The target was an HTH luxR-type domain-containing protein from Alphaproteobacteria, and the sequence used may be only one domain of it: MTAQFALDESAGLKGQGNSVAGCARWPINLYDVMTPRQLEIMLLLCEGMVNKQIAYELDVSIATIKVHIRNAITRLGAKNRTNAVAIVAANSAIFRNAAG
The starting binder was a nanobody, numbered here, like the target, sequentially along the chain rather than by an antibody scheme: QVQLQESGGGLVQAGGSLRLSCVASGRTDGKYSTVWFRQAPGKERKFVAAILSRFTNYAESVKGRFTISRDNAKNTVHLQMNSLKPEDTAVYYCHSYFWKLDEDYWGKGTQVTVSS

Computed backbone of the complex, before any changes:
């Protein structure tokens, strides 16, 4: 988590003019932008889960999930939750290939 | 509280294999996610591999050579490292987040040295 504290003072994604732009194939390593817990929740959102389902999956409160989503949106420099999901989905192909 | 302890590092020839372990002890009930990072001397700590609740992922430089896995009965996450290269030389750290505790922990690290 040490790297995430260094990123906490930054607004948005570094080095991208259009953070959701189609040229985002290589520049964003999501582990450099947000914590593993934030990324895990964002990946579950990309799977189509709602807050209640995520809370159940991780065995935590809905309130906990909401806090992490809010923090992830801020870390990503996203406009809103929908924009945050779009950013993660565009960069997540390399993060979920284990299923084969 | 939780303690993380890495083991399995050492000196190995290029092309060889090592198996790292990250053992969690203490109050470890519930779901947790683990990420391996590595840090070479004078370099930034870099992502290696992650095992999350439903996802695994690898840095491109280790994909196909490293495999992350979990043994829930032992509260242990393993990193199997095959086809090792001198550039894999680094201190390897495990970092785990425990959902019920809402806390994260770092291990102290284990040295991996790959000779050519």
């Amino acid at each position: 988590m040490t790297a995430q504290f260094a990123l906490d003072e930054s607004a948005g994604l570094k080095g991208q003019g259009n953070s959701v732009a189609g040229c985002a194939r290589w520049p964003i390593n999501l582990y450099d932008v947000m914590t593993p817990r934030q990324l895990e929740i964002m990946l579950l959102l990309c799977e189509g889960m709602v807050n209640k389902q995520i809370a159940y999956e991780l065995d935590v409160s809905i309130a906990t999930i909401k806090v992490h989503i809010r923090n992830a949106i801020t870390r990503l420099g996203a406009k809103n939750r929908t924009n945050a999901v779009a950013i993660v989905a565009a960069n997540s192909a390399i993060f979920r290939n284990a299923a084969g | 509280q939780v303690q993380l302890q890495e083991s399995g590092g050492g000196l190995v020839q290029a092309g060889g294999s090592l198996r790292l372990s990250c053992v969690a002890s203490g109050r470890t009930d519930g779901k947790y996610s683990t990420v391996w990072f590595r840090q070479a001397p004078g370099k930034e700590r870099k992502f290696v591999a992650a095992i999350l609740s439903r996802f695994t992922n690898y840095a491109e430089s280790v994909k196909g050579r490293f495999t992350i896995s979990r043994d829930n009965a032992k509260n242990t996450v393993h990193l199997q490292m095959n086809s090792l290269k001198p550039e894999d030389t680094a201190v390897y750290y495990c970092h785990s987040y425990f959902w019920k505790l809402d806390e994260d922990y770092w291990g102290k690290g284990t040295q991996v040295t790959v000779s050519s």
Every structure and every binding effect described below was computed from predicted structures; nothing was measured.

Quick pass on S33K with A50R: the pair was predicted to hurt binding badly. In the starting design, which served as the first current lead, Ser33 in CDR1 hydrogen-bonded to target Glu40, and Ala50 in CDR2 sat against target Tyr31. With both replacements in place the complex was no longer modelled reliably, so no new contacts could be read. One plausible reason is size, since two long side chains took the place of two small ones, but the variant could not say which did the harm. The starting design stayed in the lead.

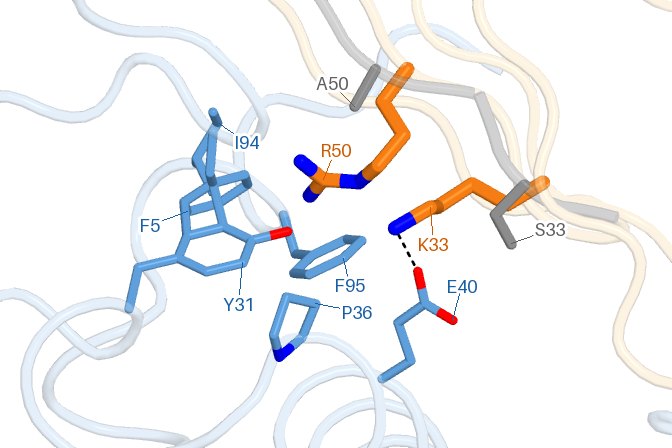
S33K and A50R on the binder, near target residues Tyr31, Pro36 and Glu40, with the old side chains in gray, the new ones in orange and the target's residues in blue. Throughout, dashed lines are the polar contacts of just the one model drawn; the description keeps to bonds found in a majority of the models.

The binder bearing D29S was predicted to engage the target about as tightly as the current lead did. Asp29 lies in CDR1 and had no steady contact with the target, and Ser29 made none either. Removing a negative charge there apparently cost nothing because the position sat away from the interface. With no gain to carry forward, the lead was unchanged.

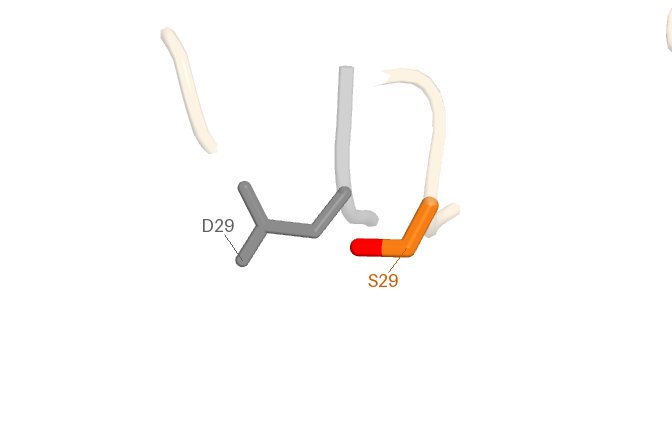
D29S in CDR1 of the binder, with no target residue close enough to be drawn.

In the variant combining F55L, N57F and Y97E, the interaction with the target was predicted to be greatly weakened. In the current lead, Phe55 in CDR2 lay against target Leu43, Leu44, Glu47 and Arg96, while Asn57 touched target Phe95. Tyr97 in CDR3 rested on target Arg37 and hydrogen-bonded to target His68. The predicted pose of the variant was too uncertain to show what replaced these contacts. Leucine covers less surface than phenylalanine, which may have mattered at position 55, but the three effects could not be separated. The lead did not change.

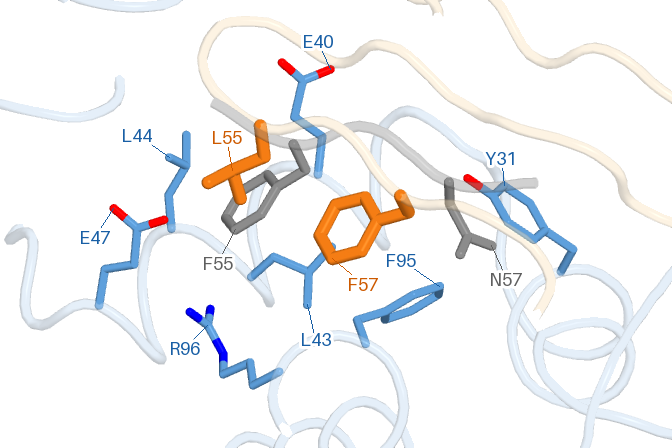
F55L and N57F in CDR2 of the binder, near target residues Leu43, Leu44, Glu47, Phe95 and Arg96.

Status of S33E with T56G: predicted affinity was diminished versus the current lead. Ser33 had its hydrogen bond to target Glu40, and Thr56 in CDR2 touched target Ala98. The variant's pose was again too uncertain for its contacts to be trusted. Glu33 would have brought a second negative charge towards Glu40, so repulsion was a likely contributor, although the loss of the Thr56 side chain could not be ruled out. The starting design remained the lead.

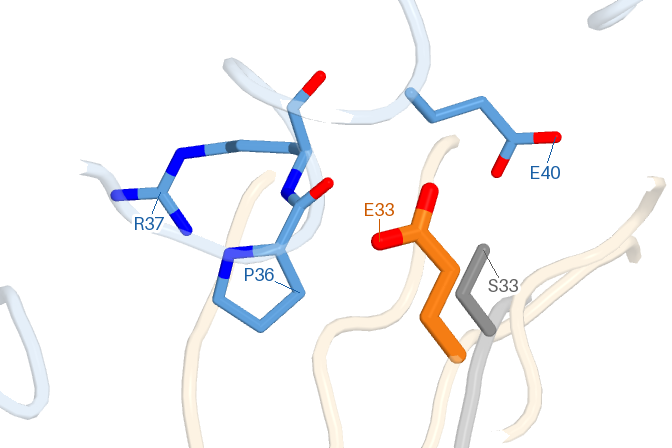
S33E in CDR1 of the binder, near target residues Pro36, Arg37 and Glu40.

Under the R54G variant, interaction with the target was predicted to be disfavoured. Arg54 in CDR2 had lain against target Leu44 and Glu57, and Gly54 kept no steady contact. The binder also shifted: Leu52 reached target Leu39 and Ser53 settled against Glu40, but Phe55 lost Leu44 and Thr56 lost Ala98. This was a single replacement, so the predicted loss belonged to it. Glycine has no side chain with which to cover Leu44 or to offer a positive charge to Glu57, which probably explains the result. Arg54 was kept.

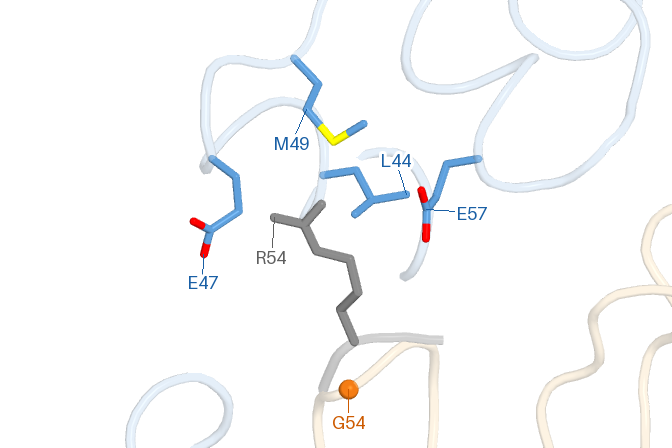
R54G in CDR2 of the binder, near target residues Leu44, Glu47, Met49 and Glu57.

Quick pass on S33N: it was predicted to help binding. Ser33 had only hydrogen-bonded to target Glu40, whereas Asn33 kept that bond and also lay against the same residue. Nearby, Leu52 gained target Leu39 and Phe55 gained target Asn97. Ser53 exchanged its side-chain hydrogen bond to Glu40 for closer contact with it, and Arg54 gave up its contact with Glu57. The slightly larger, uncharged polar side chain probably suited Glu40 better. S33N was carried forward, and the variant became the current lead.

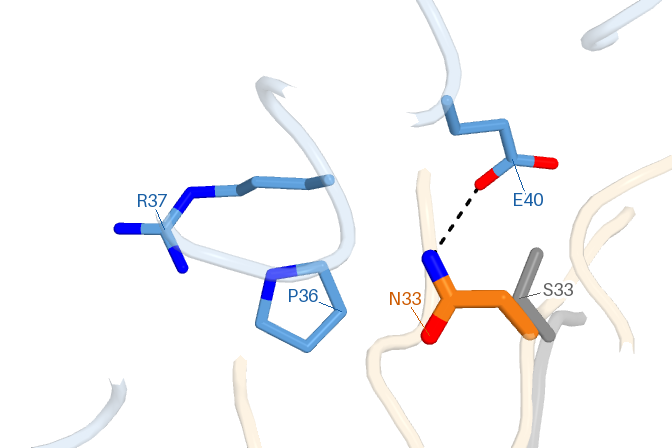
S33N in CDR1 of the binder, near target residues Pro36, Arg37 and Glu40.

The binder bearing N33S, Y97F and K100R was predicted to engage the target less tightly than the current lead did. Ser33 kept the hydrogen bond to target Glu40 but lost the closer contact that Asn33 had made. Phe97 still lay on target Arg37. Arg100 kept the salt bridge of Lys100 with target Asp59, though not its close contact. Leu52 and Phe55 also lost the contacts with target Leu39 and Asn97 that had come with Asn33. Undoing S33N fitted the decline, but the other two replacements may have contributed. Asn33 stayed in the lead.

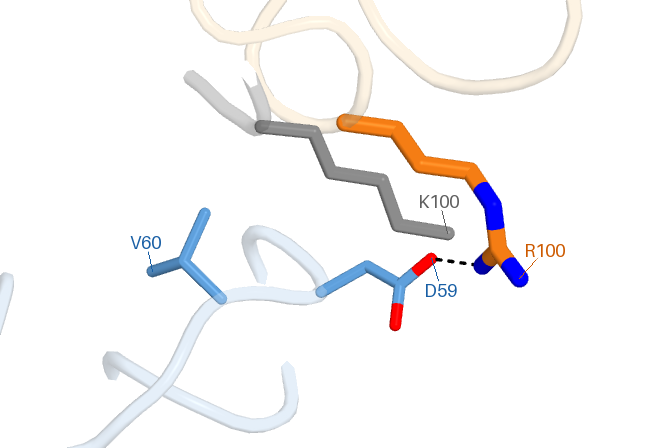
K100R in CDR3 of the binder, near target residues Asp59 and Val60.

In the variant combining S53A, Y58F and Y97H, the interaction with the target was predicted to be strengthened. Ala53 kept the backbone hydrogen bond to target Glu40 and the contact with it, losing only the serine side chain's hydrogen bond to target Glu57. Phe58 came marginally near target Phe95, where Tyr58 had touched nothing steadily, and His97 stayed on target Arg37 as Tyr97 had. Elsewhere, Val35 gained target Tyr31, His95 gained Pro36 and Asp102 gained a hydrogen bond to His68, while Lys100 lost its salt bridge with Asp59. The contacts did not show which replacement helped. All three were carried forward into a new lead.

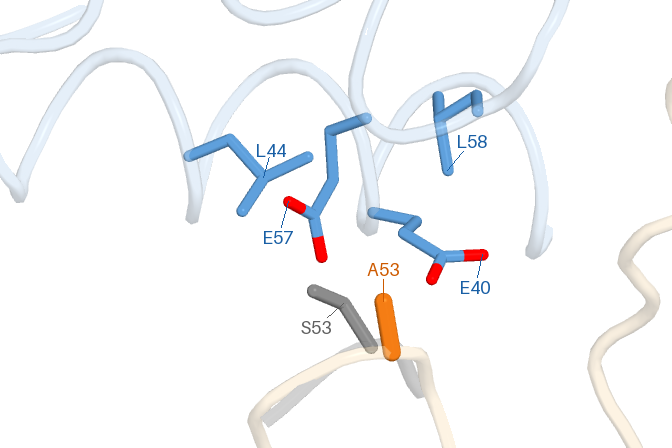
S53A in CDR2 of the binder, near target residues Glu40, Leu44, Glu57 and Leu58.

Status of L52F with F55W: predicted affinity improved over the current lead. Leu52 had lain against target Glu40 alone, whereas Phe52 reached target Tyr31, Leu39, Glu40 and Leu43. Trp55 kept the contacts of Phe55 with target Leu43, Leu44 and Glu47 and added Phe95. Asn57 lost its own contact with Phe95. The larger aromatic side chains probably covered more of this largely hydrophobic surface, although the gain could not be divided between them. Both were carried forward, and the variant became the current lead.

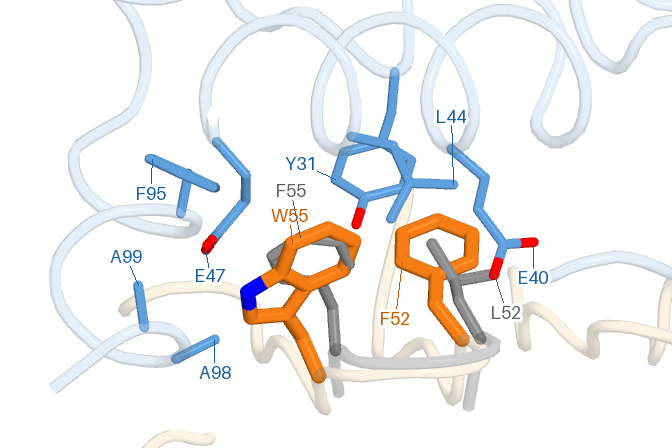
L52F and F55W in CDR2 of the binder, near target residues Tyr31, Glu40, Leu44, Glu47 and Phe95.

Under the variant combining N33S, F52L and T56V, interaction with the target was predicted to be strongly disfavoured. Ser33 kept the hydrogen bond to target Glu40, but Leu52 fell back to Glu40 alone. Val56 gained a backbone-to-backbone hydrogen bond with target Asn97 and a contact with Ala99, where Thr56 had no steady contact. The pose moved, and Lys31, Ala50 and Trp99 lost target Leu58, Tyr31 and Val60 respectively. The smaller surface of Leu52 probably contributed, but three replacements had been made together. The lead held.

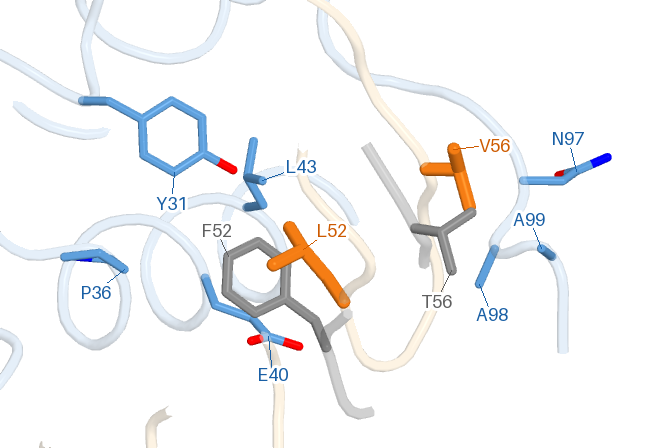
F52L and T56V in CDR2 of the binder, near target residues Tyr31, Glu40, Leu43, Asn97 and Ala99.

Quick pass on K31R with D104L: the pair was predicted to hurt binding badly. Lys31 in CDR1 had hydrogen-bonded to the backbone of target Glu57 and lain against Leu58. Arg31 appeared to do more, keeping Leu58 and forming salt bridges with target Glu40 and Glu57. Asp104 in CDR3, however, had formed a salt bridge with target Arg37, and Leu104 touched only Pro36. Losing that charge pairing may have outweighed the gains at position 31, though neither replacement was tested alone here. The lead was retained.

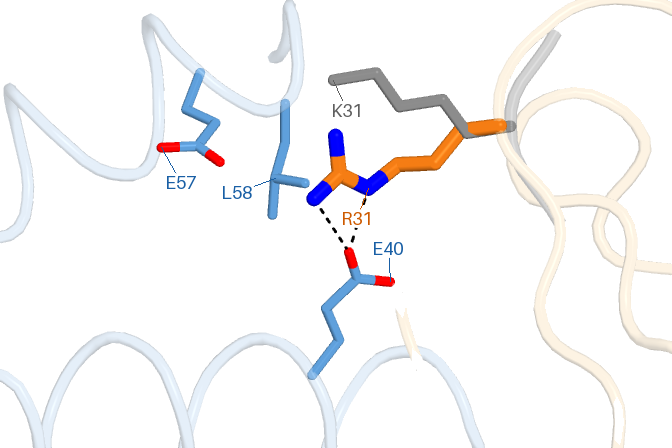
K31R in CDR1 of the binder, with the old binder laid onto the new pose, near target residues Glu40, Glu57 and Leu58.

The binder bearing K31R, F52L and T56V was predicted to engage the target far less tightly than the current lead did. Arg31 now lay against target Glu57 alone, without the hydrogen bond or the Leu58 contact of Lys31. Leu52 again kept only Glu40 of the four target residues that Phe52 had met. Val56 made faint contacts along target residues 94 to 98. The lost aromatic surface at position 52 was a likely part of the cause, with the shares of the others unresolved. Nothing was carried forward.

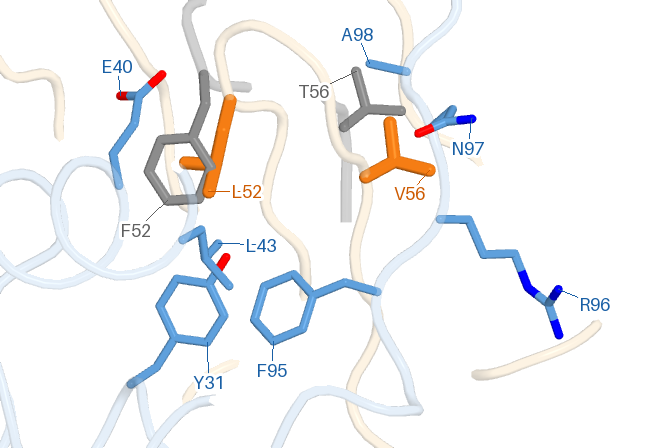
F52L and T56V in CDR2 of the binder, near target residues Tyr31, Glu40, Leu43, Phe95 and Asn97.

In the variant combining V35S, T56I and D104E, the interaction with the target was predicted to be greatly weakened. Val35 in CDR1 had lain against target Tyr31 and Pro36, and Ser35 met them only faintly. Ile56 made slight contacts with target Phe95, Arg96 and Ala98. Glu104 kept the negative charge of Asp104 but lost the salt bridge with target Arg37, so charge alone was apparently not enough at that position. The separate costs could not be assigned. The lead stood.

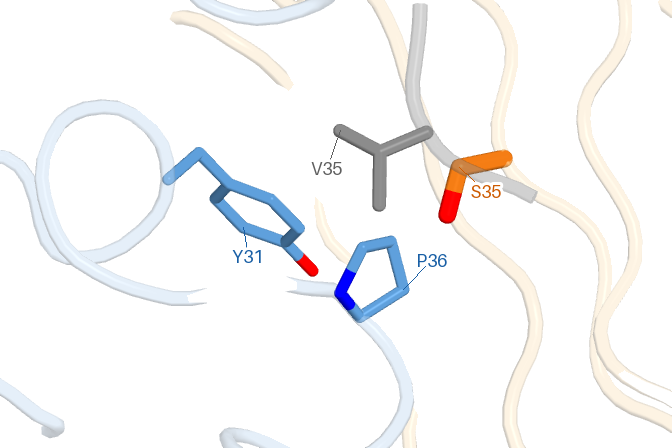
V35S in CDR1 of the binder, near target residues Tyr31 and Pro36.

Status of N33M with R54F and W55R: predicted affinity was much diminished versus the current lead. Met33 touched target Pro36, Arg37 and Glu40 but lost the hydrogen bond Asn33 had made to Glu40. Phe54 kept target Leu44 and Glu57 but gave up Met49 and the salt bridges of Arg54 with Glu47 and Glu57. Arg55 formed a salt bridge with Glu47 in place of Trp55's contacts with Leu43, Leu44, Glu47 and Phe95. Charged and hydrophobic side chains had in effect traded places, a probable mismatch with the surface beneath them. The lead was unchanged.

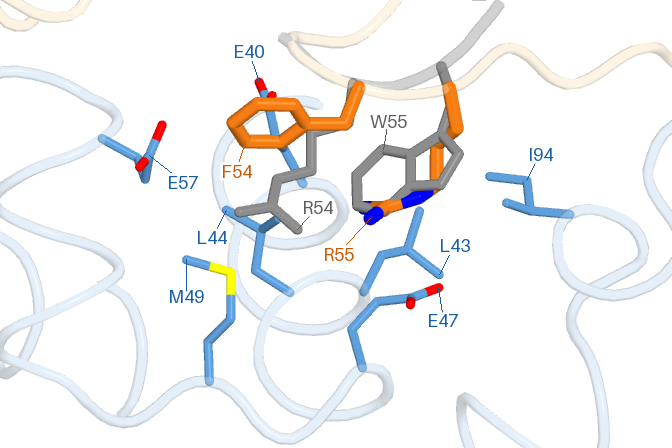
R54F and W55R in CDR2 of the binder, near target residues Leu43, Leu44, Glu47, Met49 and Glu57.

Under the variant combining N33S and F52L, interaction with the target was predicted to be strongly disfavoured. Ser33 kept its hydrogen bond to target Glu40, while Leu52 lost Tyr31, Leu39 and Leu43. Asp102 gained a salt bridge with target Arg37, yet Lys31 lost Leu58 and both Ala50 and Asn57 lost Tyr31. This pair had already failed alongside T56V, so the large predicted loss did not need a change at position 56. Reduced hydrophobic cover at position 52 was the likeliest reason. The lead kept Asn33 and Phe52.

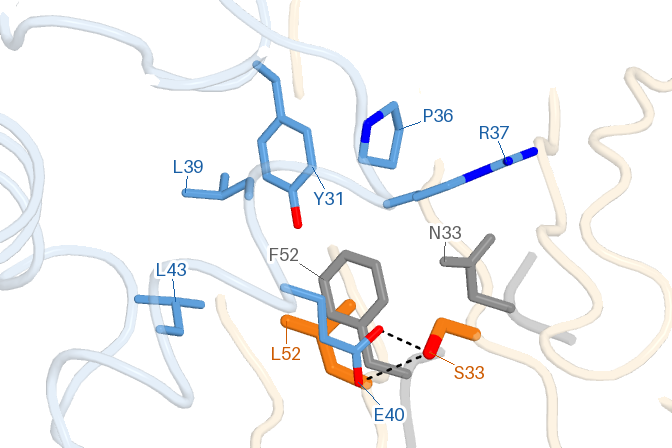
N33S and F52L on the binder, near target residues Tyr31, Pro36, Leu39, Glu40 and Leu43.

Quick pass on K31R with T56V: the pair was predicted to hurt binding. Arg31 kept target Leu58 but not the hydrogen bond to the backbone of Glu57, and Val56 only grazed target Arg96 and Asn97. Asn57 gained Phe95. The lost hydrogen bond may explain the decline, though T56V could have shared in it. The same pair had fared worse still with F52L added, which again suggested that Phe52 was valuable. The lead was not replaced.

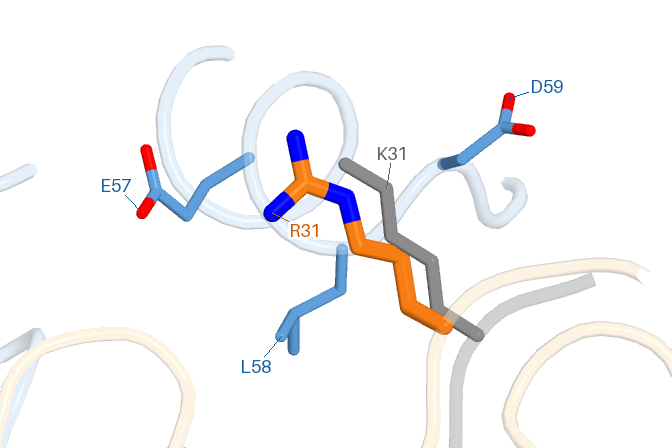
K31R in CDR1 of the binder, near target residues Glu57, Leu58 and Asp59.

The binder bearing D102W was predicted to engage the target far less tightly than the current lead did. Asp102 in CDR3 had hydrogen-bonded to target His68. Trp102 instead lay against target Thr64, Val67 and His68, so it touched more residues and still fared much worse. Arg54 lost Met49, Asn57 lost its hydrogen bond to Tyr31, and Trp99 lost Val60. A bulky aromatic in place of a small charged side chain probably disturbed the neighbouring contacts. As the only replacement, D102W accounted for the whole predicted loss, and Asp102 was kept.

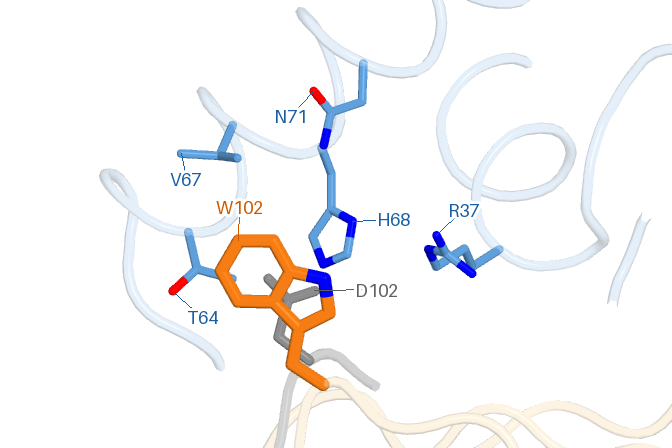
D102W in CDR3 of the binder, near target residues Arg37, Thr64, Val67 and His68.

In the variant combining F52L, W55F and H97Y, the interaction with the target was predicted to be greatly weakened. Leu52 kept target Leu39 and Glu40 but lost Tyr31 and Leu43, and Phe55 lost the contact with Phe95 that Trp55 had made. Tyr97 stayed on target Arg37, just as His97 had. Arg54 also lost Leu44 and Met49 as the pose shifted. Less aromatic surface in CDR2 was the probable cause, with the effect of H97Y left open. The lead was not displaced.

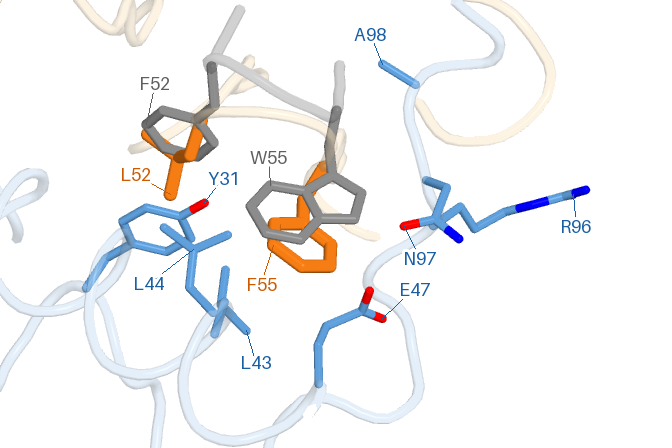
F52L and W55F in CDR2 of the binder, near target residues Tyr31, Leu43, Leu44, Glu47 and Asn97.

The best design overall was therefore the lead set by L52F with F55W, which also carried S33N, S53A, Y58F and Y97H. It was predicted to bind far better than the starting design, with a confidently modelled interface, though whether it binds in reality is unknown: QVQLQESGGGLVQAGGSLRLSCVASGRTDGKYNTVWFRQAPGKERKFVAAIFARWTNFAESVKGRFTISRDNAKNTVHLQMNSLKPEDTAVYYCHSHFWKLDEDYWGKGTQVTVSS

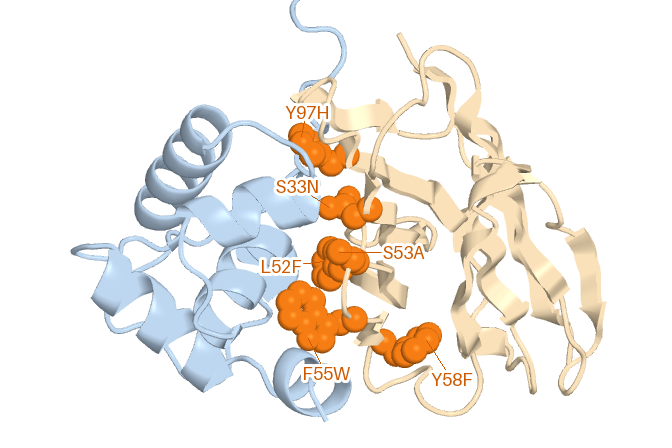
The whole final complex, with the target in pale blue, the binder in pale orange and the side chains that differ from the start as orange spheres.

For the next binder to this target, the predictions favored building around CDR2. Position 52 wanted a large aromatic: Phe52 spanned target Tyr31, Leu39, Glu40 and Leu43, and every variant that returned it to leucine fared far worse, though always with other replacements. Position 55 likewise favored tryptophan over target Leu43, Leu44 and Phe95, while leucine, arginine and a return to phenylalanine appeared only in losing combinations. Between them, Arg54 supplied positive charge to target Glu47 and Glu57, and its loss to glycine was costly on its own. A small residue served at 53, where the backbone made the hydrogen bond to Glu40, and alanine at 50 fitted beside Tyr31.

In CDR1, position 33 favored a modest, uncharged polar side chain facing Glu40. Asparagine beat serine directly, while glutamate, lysine and methionine all sat in losing combinations. Lys31 and Val35 were best left alone on present evidence, although neither was tested singly.

In CDR3, the predictions favored aspartate at 102, where tryptophan alone was very damaging, and at 104, where both leucine and the longer glutamate lost the salt bridge to target Arg37 in combinations that failed. Trp99 was never varied, but its broad contacts with the target argued for keeping it. The choice between tyrosine and histidine at 97 remained unsettled. Position 56 gave no reason to add bulk, and position 29 looked free to change. Above all, the predictions warned against judging a replacement by its new contacts alone, since several variants gained contacts and still fared far worse.